Student: A phenylalanine juts from one of the helices at this site. The target is a DUF4913 domain-containing protein from Streptomyces, facing a two-helix minibinder.

Target: MLYLGGHDYEDALFQLVEWTHNVLLPVYGREVTSTALWCSRWWEHPEAVAQLHGLWLAWAELSNPAQDMTGPAAWHRDFLGPVMATLRDPMGPFAGCKPGNHRPKDVPQMESPFVAADG

Starting binder: SNERIIRTMASFIRRFEDLVRQLMEAMDRGDDEDEIEYLMYEIETYADLLALGARILARRRAEN

The two are predicted to dock like this:
Amino acid sequence: MLYLGGHDYEDALFQLVEWTHNVLLPVYGREVTSTALWCSRWWEHPEAVAQLHGLWLAWAELSNPAQDMTGPAAWHRDFLGPVMATLRDPMGPFAGCKPGNHRPKDVPQMESPFVAADG
Amino acid sequence: SNERIIRTMASFIRRFEDLVRQLMEAMDRGDDEDEIEYLMYEIETYADLLALGARILARRRAEN
Repeated sequence: MLYLGGHDYEDALFQLVEWTHNVLLPVYGREVTSTALWCSRWWEHPEAVAQLHGLWLAWAELSNPAQDMTGPAAWHRDFLGPVMATLRDPMGPFAGCKPGNHRPKDVPQMESPFVAADG
Repeated sequence: SNERIIRTMASFIRRFEDLVRQLMEAMDRGDDEDEIEYLMYEIETYADLLALGARILARRRAEN
């Protein structure tokens, strides 16, 4: 979703939210532990949004065996496994998040030539 | 579209209500702590999703 902005980003985000909570997490969601993280506000982590969006697009391409009989297996191996391993990693996008306590990612502050109030 | 966001929020309301009912039943049965914590976490997640939808719609109205 890094290629989207404005209303297009928001529309895609809410469709991604619907897919994530209605399709992905009911089947593949796991208990949150110190070694397998998940942020309840994952949509506030741009890296997680980008990863889940790619996973969703791959799902749309590969999940229907009528189109590709090997697609579902390829999705699990090539996309689901790596993406979920990345998101669950204690050093990954959700590092520092706890259930009910979302923590935004710290990034190096860059000096701006403009006053911050001008945005 | 705004209509799609509202439709999705409506579906999340139904799931939120169902989760609250499940929590009440689980507490009445004395289900184990892990089940009750899972239900509480799910309820909070759907509340946050509804808040997200409402914030998006409110901001779009302010842009017009």

What surrounds that ring?

Tutor: It is the target's Phe14, on a helical surface with Val17, His21 and Trp43, near loops carrying Val32, Ser40 and Arg41. All structures and binding effects here are model predictions, not experimental findings. Swaps are always in the binder, and each mutant is compared with the baseline, the best design so far.

Student: What do Asp48→Asn and Ile56→Met do in the second helix?

Tutor: Predicted binding is weaker. Asp48 had a salt bridge to the target's Arg41, and Ile56 rested against its Glu10. Neutral asparagine cannot keep that charge pairing, but the mutant has no reliable pose, so the cause is unclear.

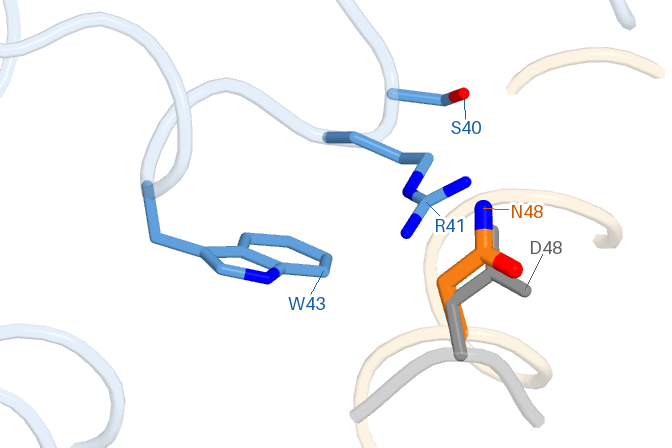
Asp48→Asn near the target's Ser40, Arg41 and Trp43, with the old side chain gray, the new one orange and target residues blue. These views use one predicted model apiece and draw its polar contacts as dashes; only those that persist from model to model count as bonds in the text.

Student: And Asp48→Asn with Gly53→Leu?

Tutor: This pair gives stronger predicted binding and becomes the baseline. Asn48 stays against the target's Arg41 and Trp43, trading the salt bridge for a hydrogen bond to Ser40. Gly53 only grazed the target's Phe14, whereas leucine settles against it. Covering that oily ring plausibly helps, though either swap could contribute.

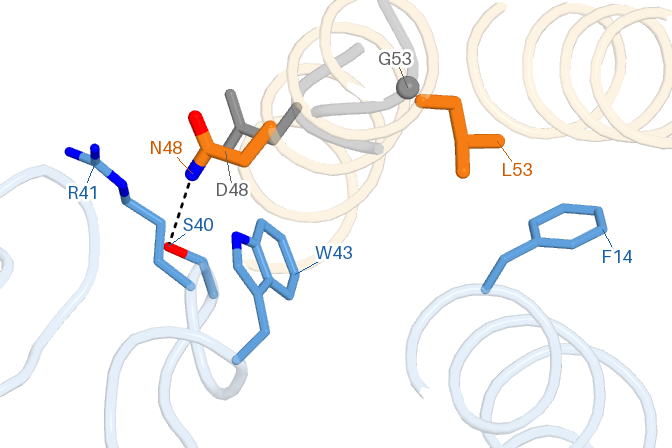
Asp48→Asn and Gly53→Leu with the target's Phe14, Ser40, Arg41 and Trp43.

Student: How about Arg4→Lys and Arg15→Gln in the first helix?

Tutor: Predicted binding is much weaker. Lys4 keeps arginine's contact with the target's Phe14 and its salt bridge to Glu18. The shorter Gln15, however, loses hydrogen bonds to the target's Asn22 and His21 backbone, making it the likelier cause.

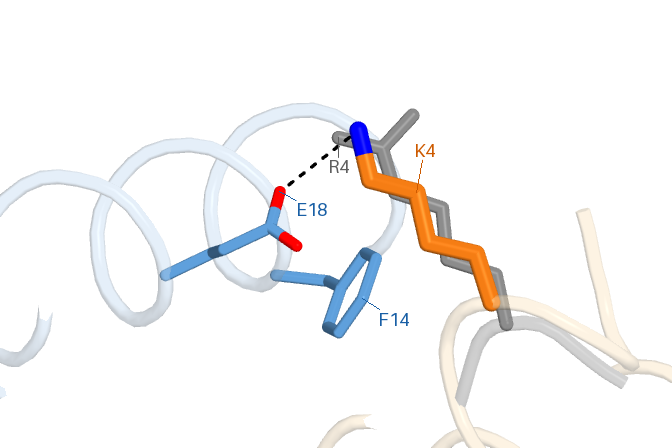
Arg4→Lys beside the target's Phe14 and Glu18.

Student: What about Tyr38→His, early in the second helix?

Tutor: Predicted binding is about the same, so the baseline stays. Tyrosine brushed the target's Arg30, while histidine leans on Glu31, a new contact with no clear benefit here.

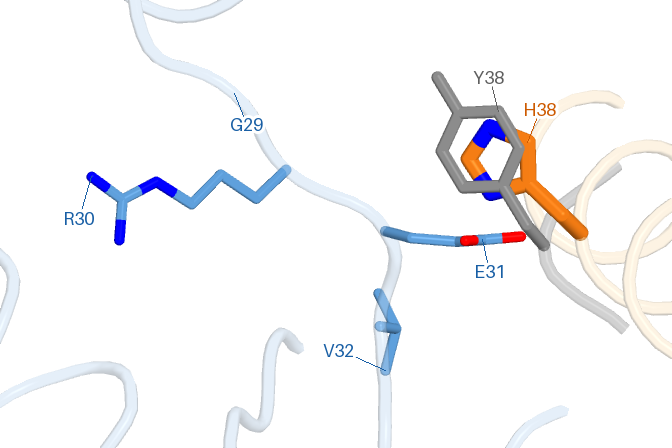
Tyr38→His near the target's Arg30 and Glu31.

Student: What happens with Phe12→Gln and Glu44→Thr?

Tutor: The mutant has far weaker predicted binding and no dependable pose. Phe12 covered the target's Val17 and His21, while Glu44 touched its Ser40 and Pro99 and hydrogen-bonded to the Gly100 backbone. Losing either the ring or glutamate's reach could be responsible.

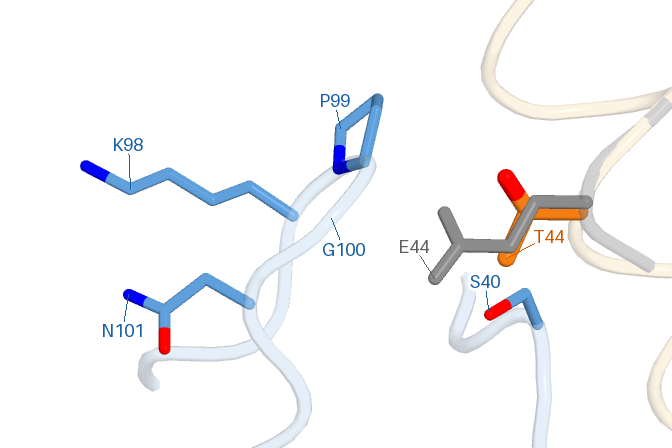
Glu44→Thr, laid onto the baseline's pose, near the target's Ser40, Pro99 and Gly100.

Student: And Asp34→Arg with Tyr41→Phe?

Tutor: Predicted binding is stronger, and both swaps join the baseline. Arg34 just reaches the target's Glu31, where aspartate had no lasting contact. Phe41 keeps tyrosine's contacts with the target's Val32, Trp38, Cys39 and Ser40, though not Pro99. The hydroxyl seems dispensable, and removing a negative charge near Glu31 may also help.

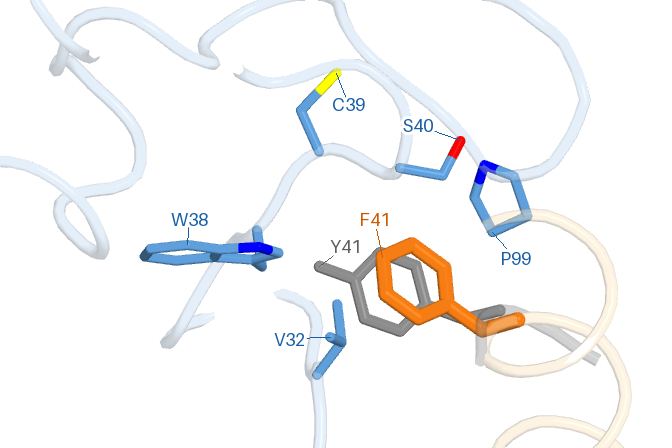
Tyr41→Phe among the target's Val32, Trp38, Cys39, Ser40 and Pro99.

Student: How do Phe41→Asn and Leu53→Val fare?

Tutor: They leave predicted binding much weaker. Val53 still meets the target's Phe14, but Asn41 gives up the ring's contacts and touches only Pro99. The binder's Glu44 and Asn48 also lose hydrogen bonds to the target's Ser40. The ring may steady this whole region, although the smaller valine could share the blame.

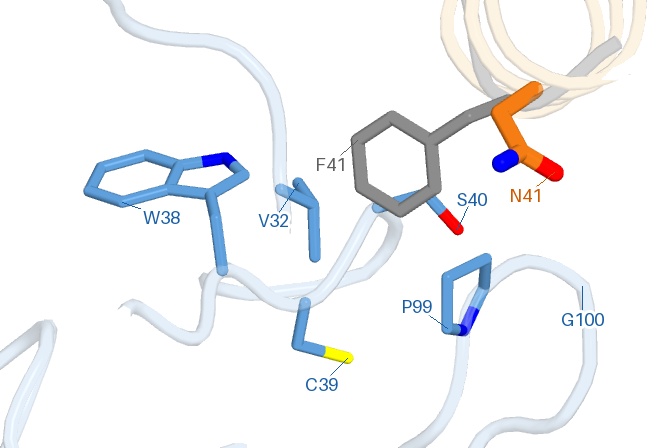
Phe41→Asn near the target's Val32, Trp38, Ser40 and Pro99.

Student: What does Tyr38→His do on this baseline?

Tutor: Here predicted binding is stronger, and His38 is kept. Both rings lie against the target's Glu31, so contacts don't explain the gain. The same swap made no difference earlier, which suggests its value depends on the surrounding sequence.

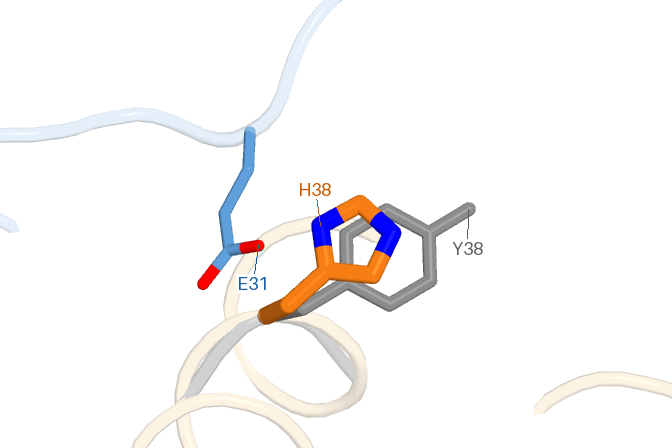
Tyr38→His beside the target's Glu31.

Student: What about Phe41→Asp with Arg60→Leu?

Tutor: Weaker predicted binding is the result. Like asparagine, Asp41 touches only the target's Pro99, and the binder's His38 and Glu44 lose contacts too. Leu60 gives up a salt bridge to the target's Asp11 but meets His7 and Glu10. A small polar residue again seems a poor substitute for the ring, though the swaps aren't separated.

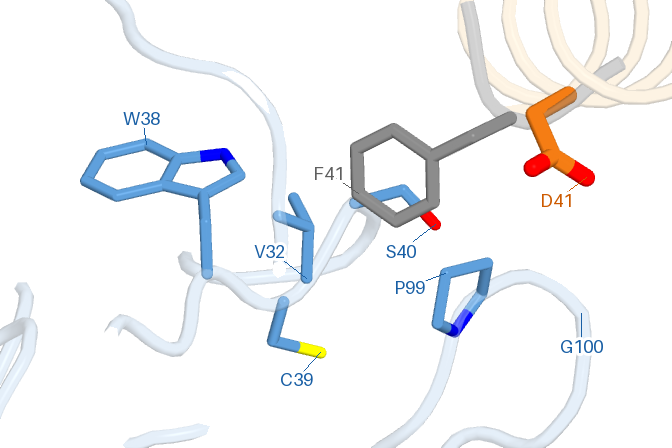
Phe41→Asp near the target's Val32, Trp38, Ser40 and Pro99.

Student: And Ala51→Glu with Ile56→Met?

Tutor: Together they make predicted binding stronger, giving a new baseline. Where Ala51 had no steady partner, glutamate forms a salt bridge with the target's Arg41, to which the binder's Asn48 now hydrogen-bonds. Ile56 only skimmed the target's Glu10 and Phe14, while the longer, flexible methionine nestles against Leu13 and Phe14. Either may help. Asn48 and Met56 fared poorly together at first, so that result was no general verdict on them.

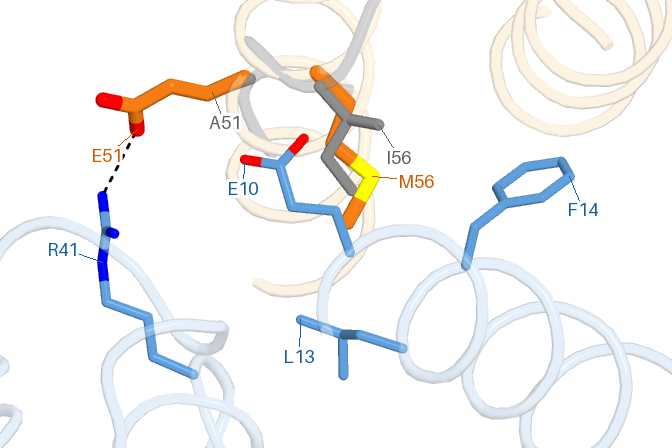
Ala51→Glu and Ile56→Met with the target's Glu10, Leu13, Phe14 and Arg41.

Student: What do Ala10→Arg and Ser11→Leu do in the first helix?

Tutor: Predicted binding hardly moves, and neither is kept. Neither original residue had a stable contact. Arg10 finds none either, and Leu11 merely brushes the target's Asn22.

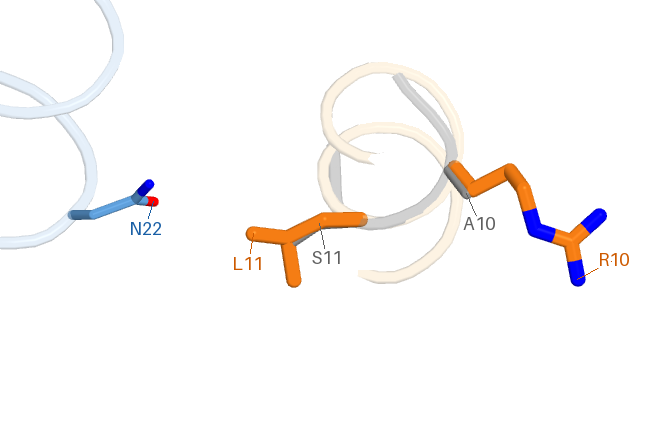
Ala10→Arg and Ser11→Leu near the target's Asn22.

Student: And Ala47→Gly, midway along the second helix?

Tutor: Predicted binding is essentially unchanged, so alanine stays. Glycine generally destabilizes helices, but no cost shows here, and neither residue engages the target.

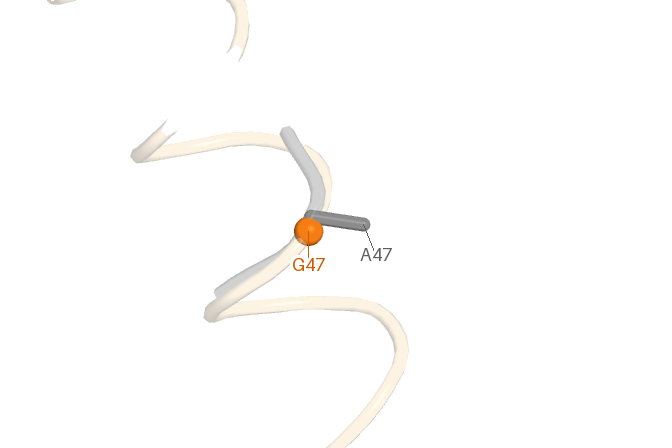
Ala47→Gly, with no target residue close enough to draw.

Student: How about Arg4→Lys with Phe12→Ala?

Tutor: Far weaker binding is predicted. Lys4 again preserves arginine's contacts, but Ala12 cannot reach the target's Val17 and His21. The binder's Arg15 also loses its hydrogen bonds, and its Leu49 leaves the target's His21. Phe12 probably supports these neighbors, although lysine is never tested alone.

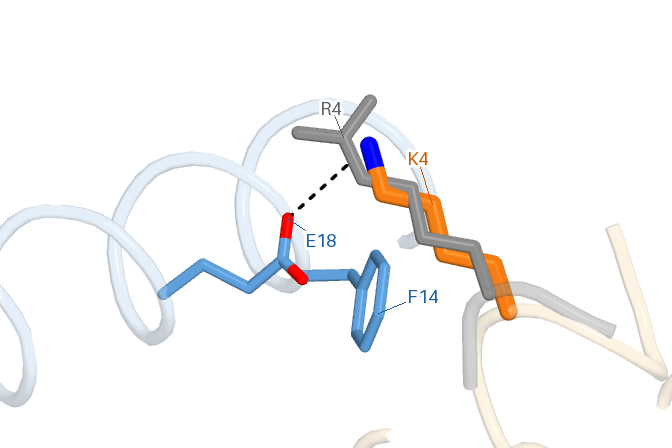
Arg4→Lys next to the target's Phe14 and Glu18.

Student: What about Arg55→Gly, in the second helix?

Tutor: There is no real change in predicted binding, and the baseline holds. Neither residue has a persistent target contact, so there is probably little to lose.

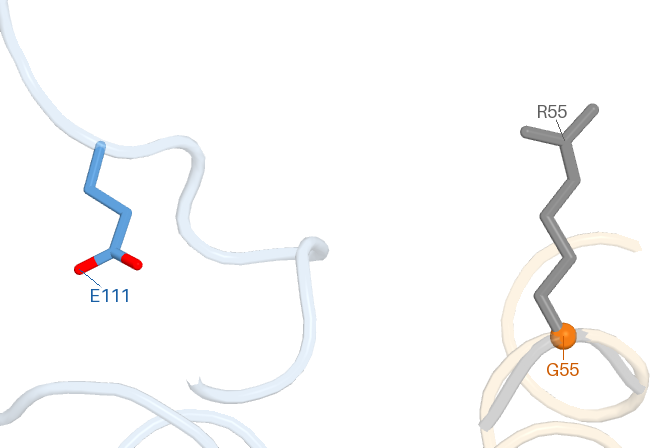
Arg55→Gly near the target's Glu111.

Student: And Leu49→Tyr with Arg60→Lys?

Tutor: Predicted binding comes out much weaker. Lys60 keeps the salt bridge to the target's Asp11. Tyr49 stays on the target's Trp43 but leaves His21 for Val17 and Trp42, hydrogen-bonding to the latter. Meanwhile the binder's Tyr46 meets the target's His21, and the first helix loses its hydrogen bonds to Glu18 and His21 and its contact with Val17. The bulkier ring may be displacing that helix.

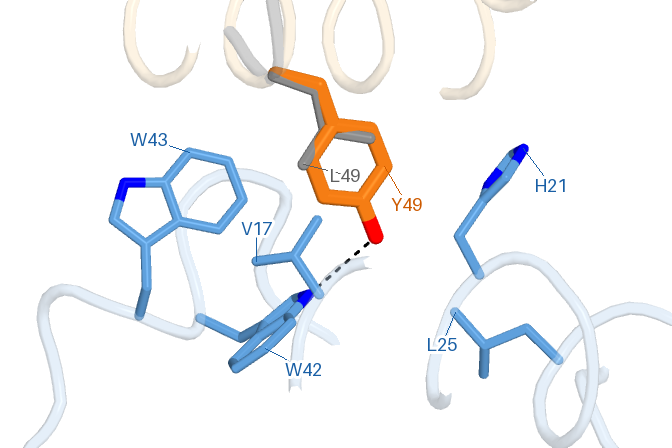
Leu49→Tyr among the target's Val17, His21, Trp42 and Trp43.

Student: What do Asp28→Glu and Ile36→Val do, on either side of the turn between helices?

Tutor: Predicted binding stays about level, and the baseline remains. Both swaps conserve chemistry at positions with no steady target contact before or after.

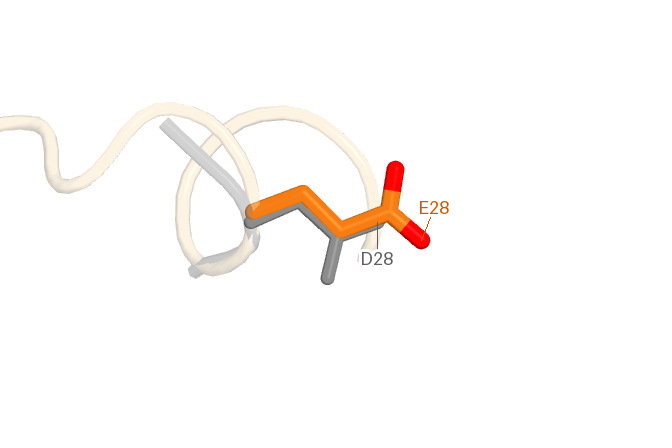
Asp28→Glu, with no target residue near enough to draw.

Student: Which design is best overall?

Tutor: The one carrying Asp34→Arg, Tyr38→His, Tyr41→Phe, Asp48→Asn, Ala51→Glu, Gly53→Leu and Ile56→Met. Its predicted binding is far stronger than the starting binder's, and its modelled interface is confident.

Final binder: SNERIIRTMASFIRRFEDLVRQLMEAMDRGDDEREIEHLMFEIETYANLLELLARMLARRRAEN

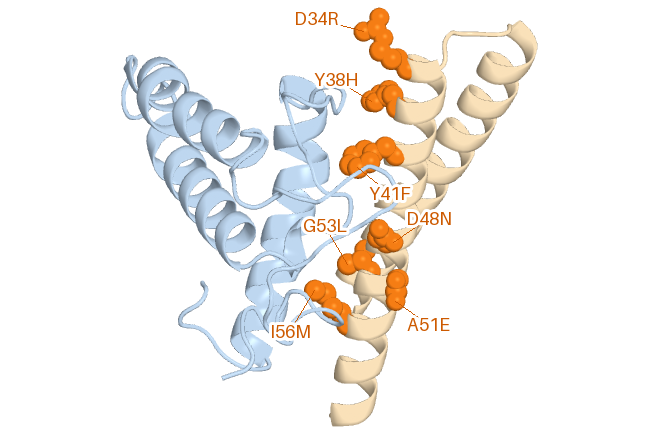
The final complex, with the target pale blue, the binder pale orange and side chains that differ from the start as orange spheres.

Student: So what does this target want from a binder?

Tutor: The predictions favor hydrophobic cover for the target's Phe14, supplied by the binder's Ile5, Leu53 and Met56. They favor an aromatic ring at binder position 12 over the target's Val17 and His21, another at 41 against its Val32 and Trp38 to Ser40, and leucine at 49 beside its Trp43.

Around that core they favor matched polar partners. The binder's Arg4 pairs with the target's Glu18, Arg59 with Glu10, Arg60 with Asp11, and Glu51 with Arg41. The binder's Glu44 and Asn48 hydrogen-bond to the target's Ser40, and its Arg15 to His21 and Asn22.

They argue against small or polar replacements for the rings at binder positions 12 and 41, against shortening Arg15, and against a bulky ring at 49, though each warning comes from paired swaps. Changes at positions that remain out of contact mostly leave predicted binding where it is.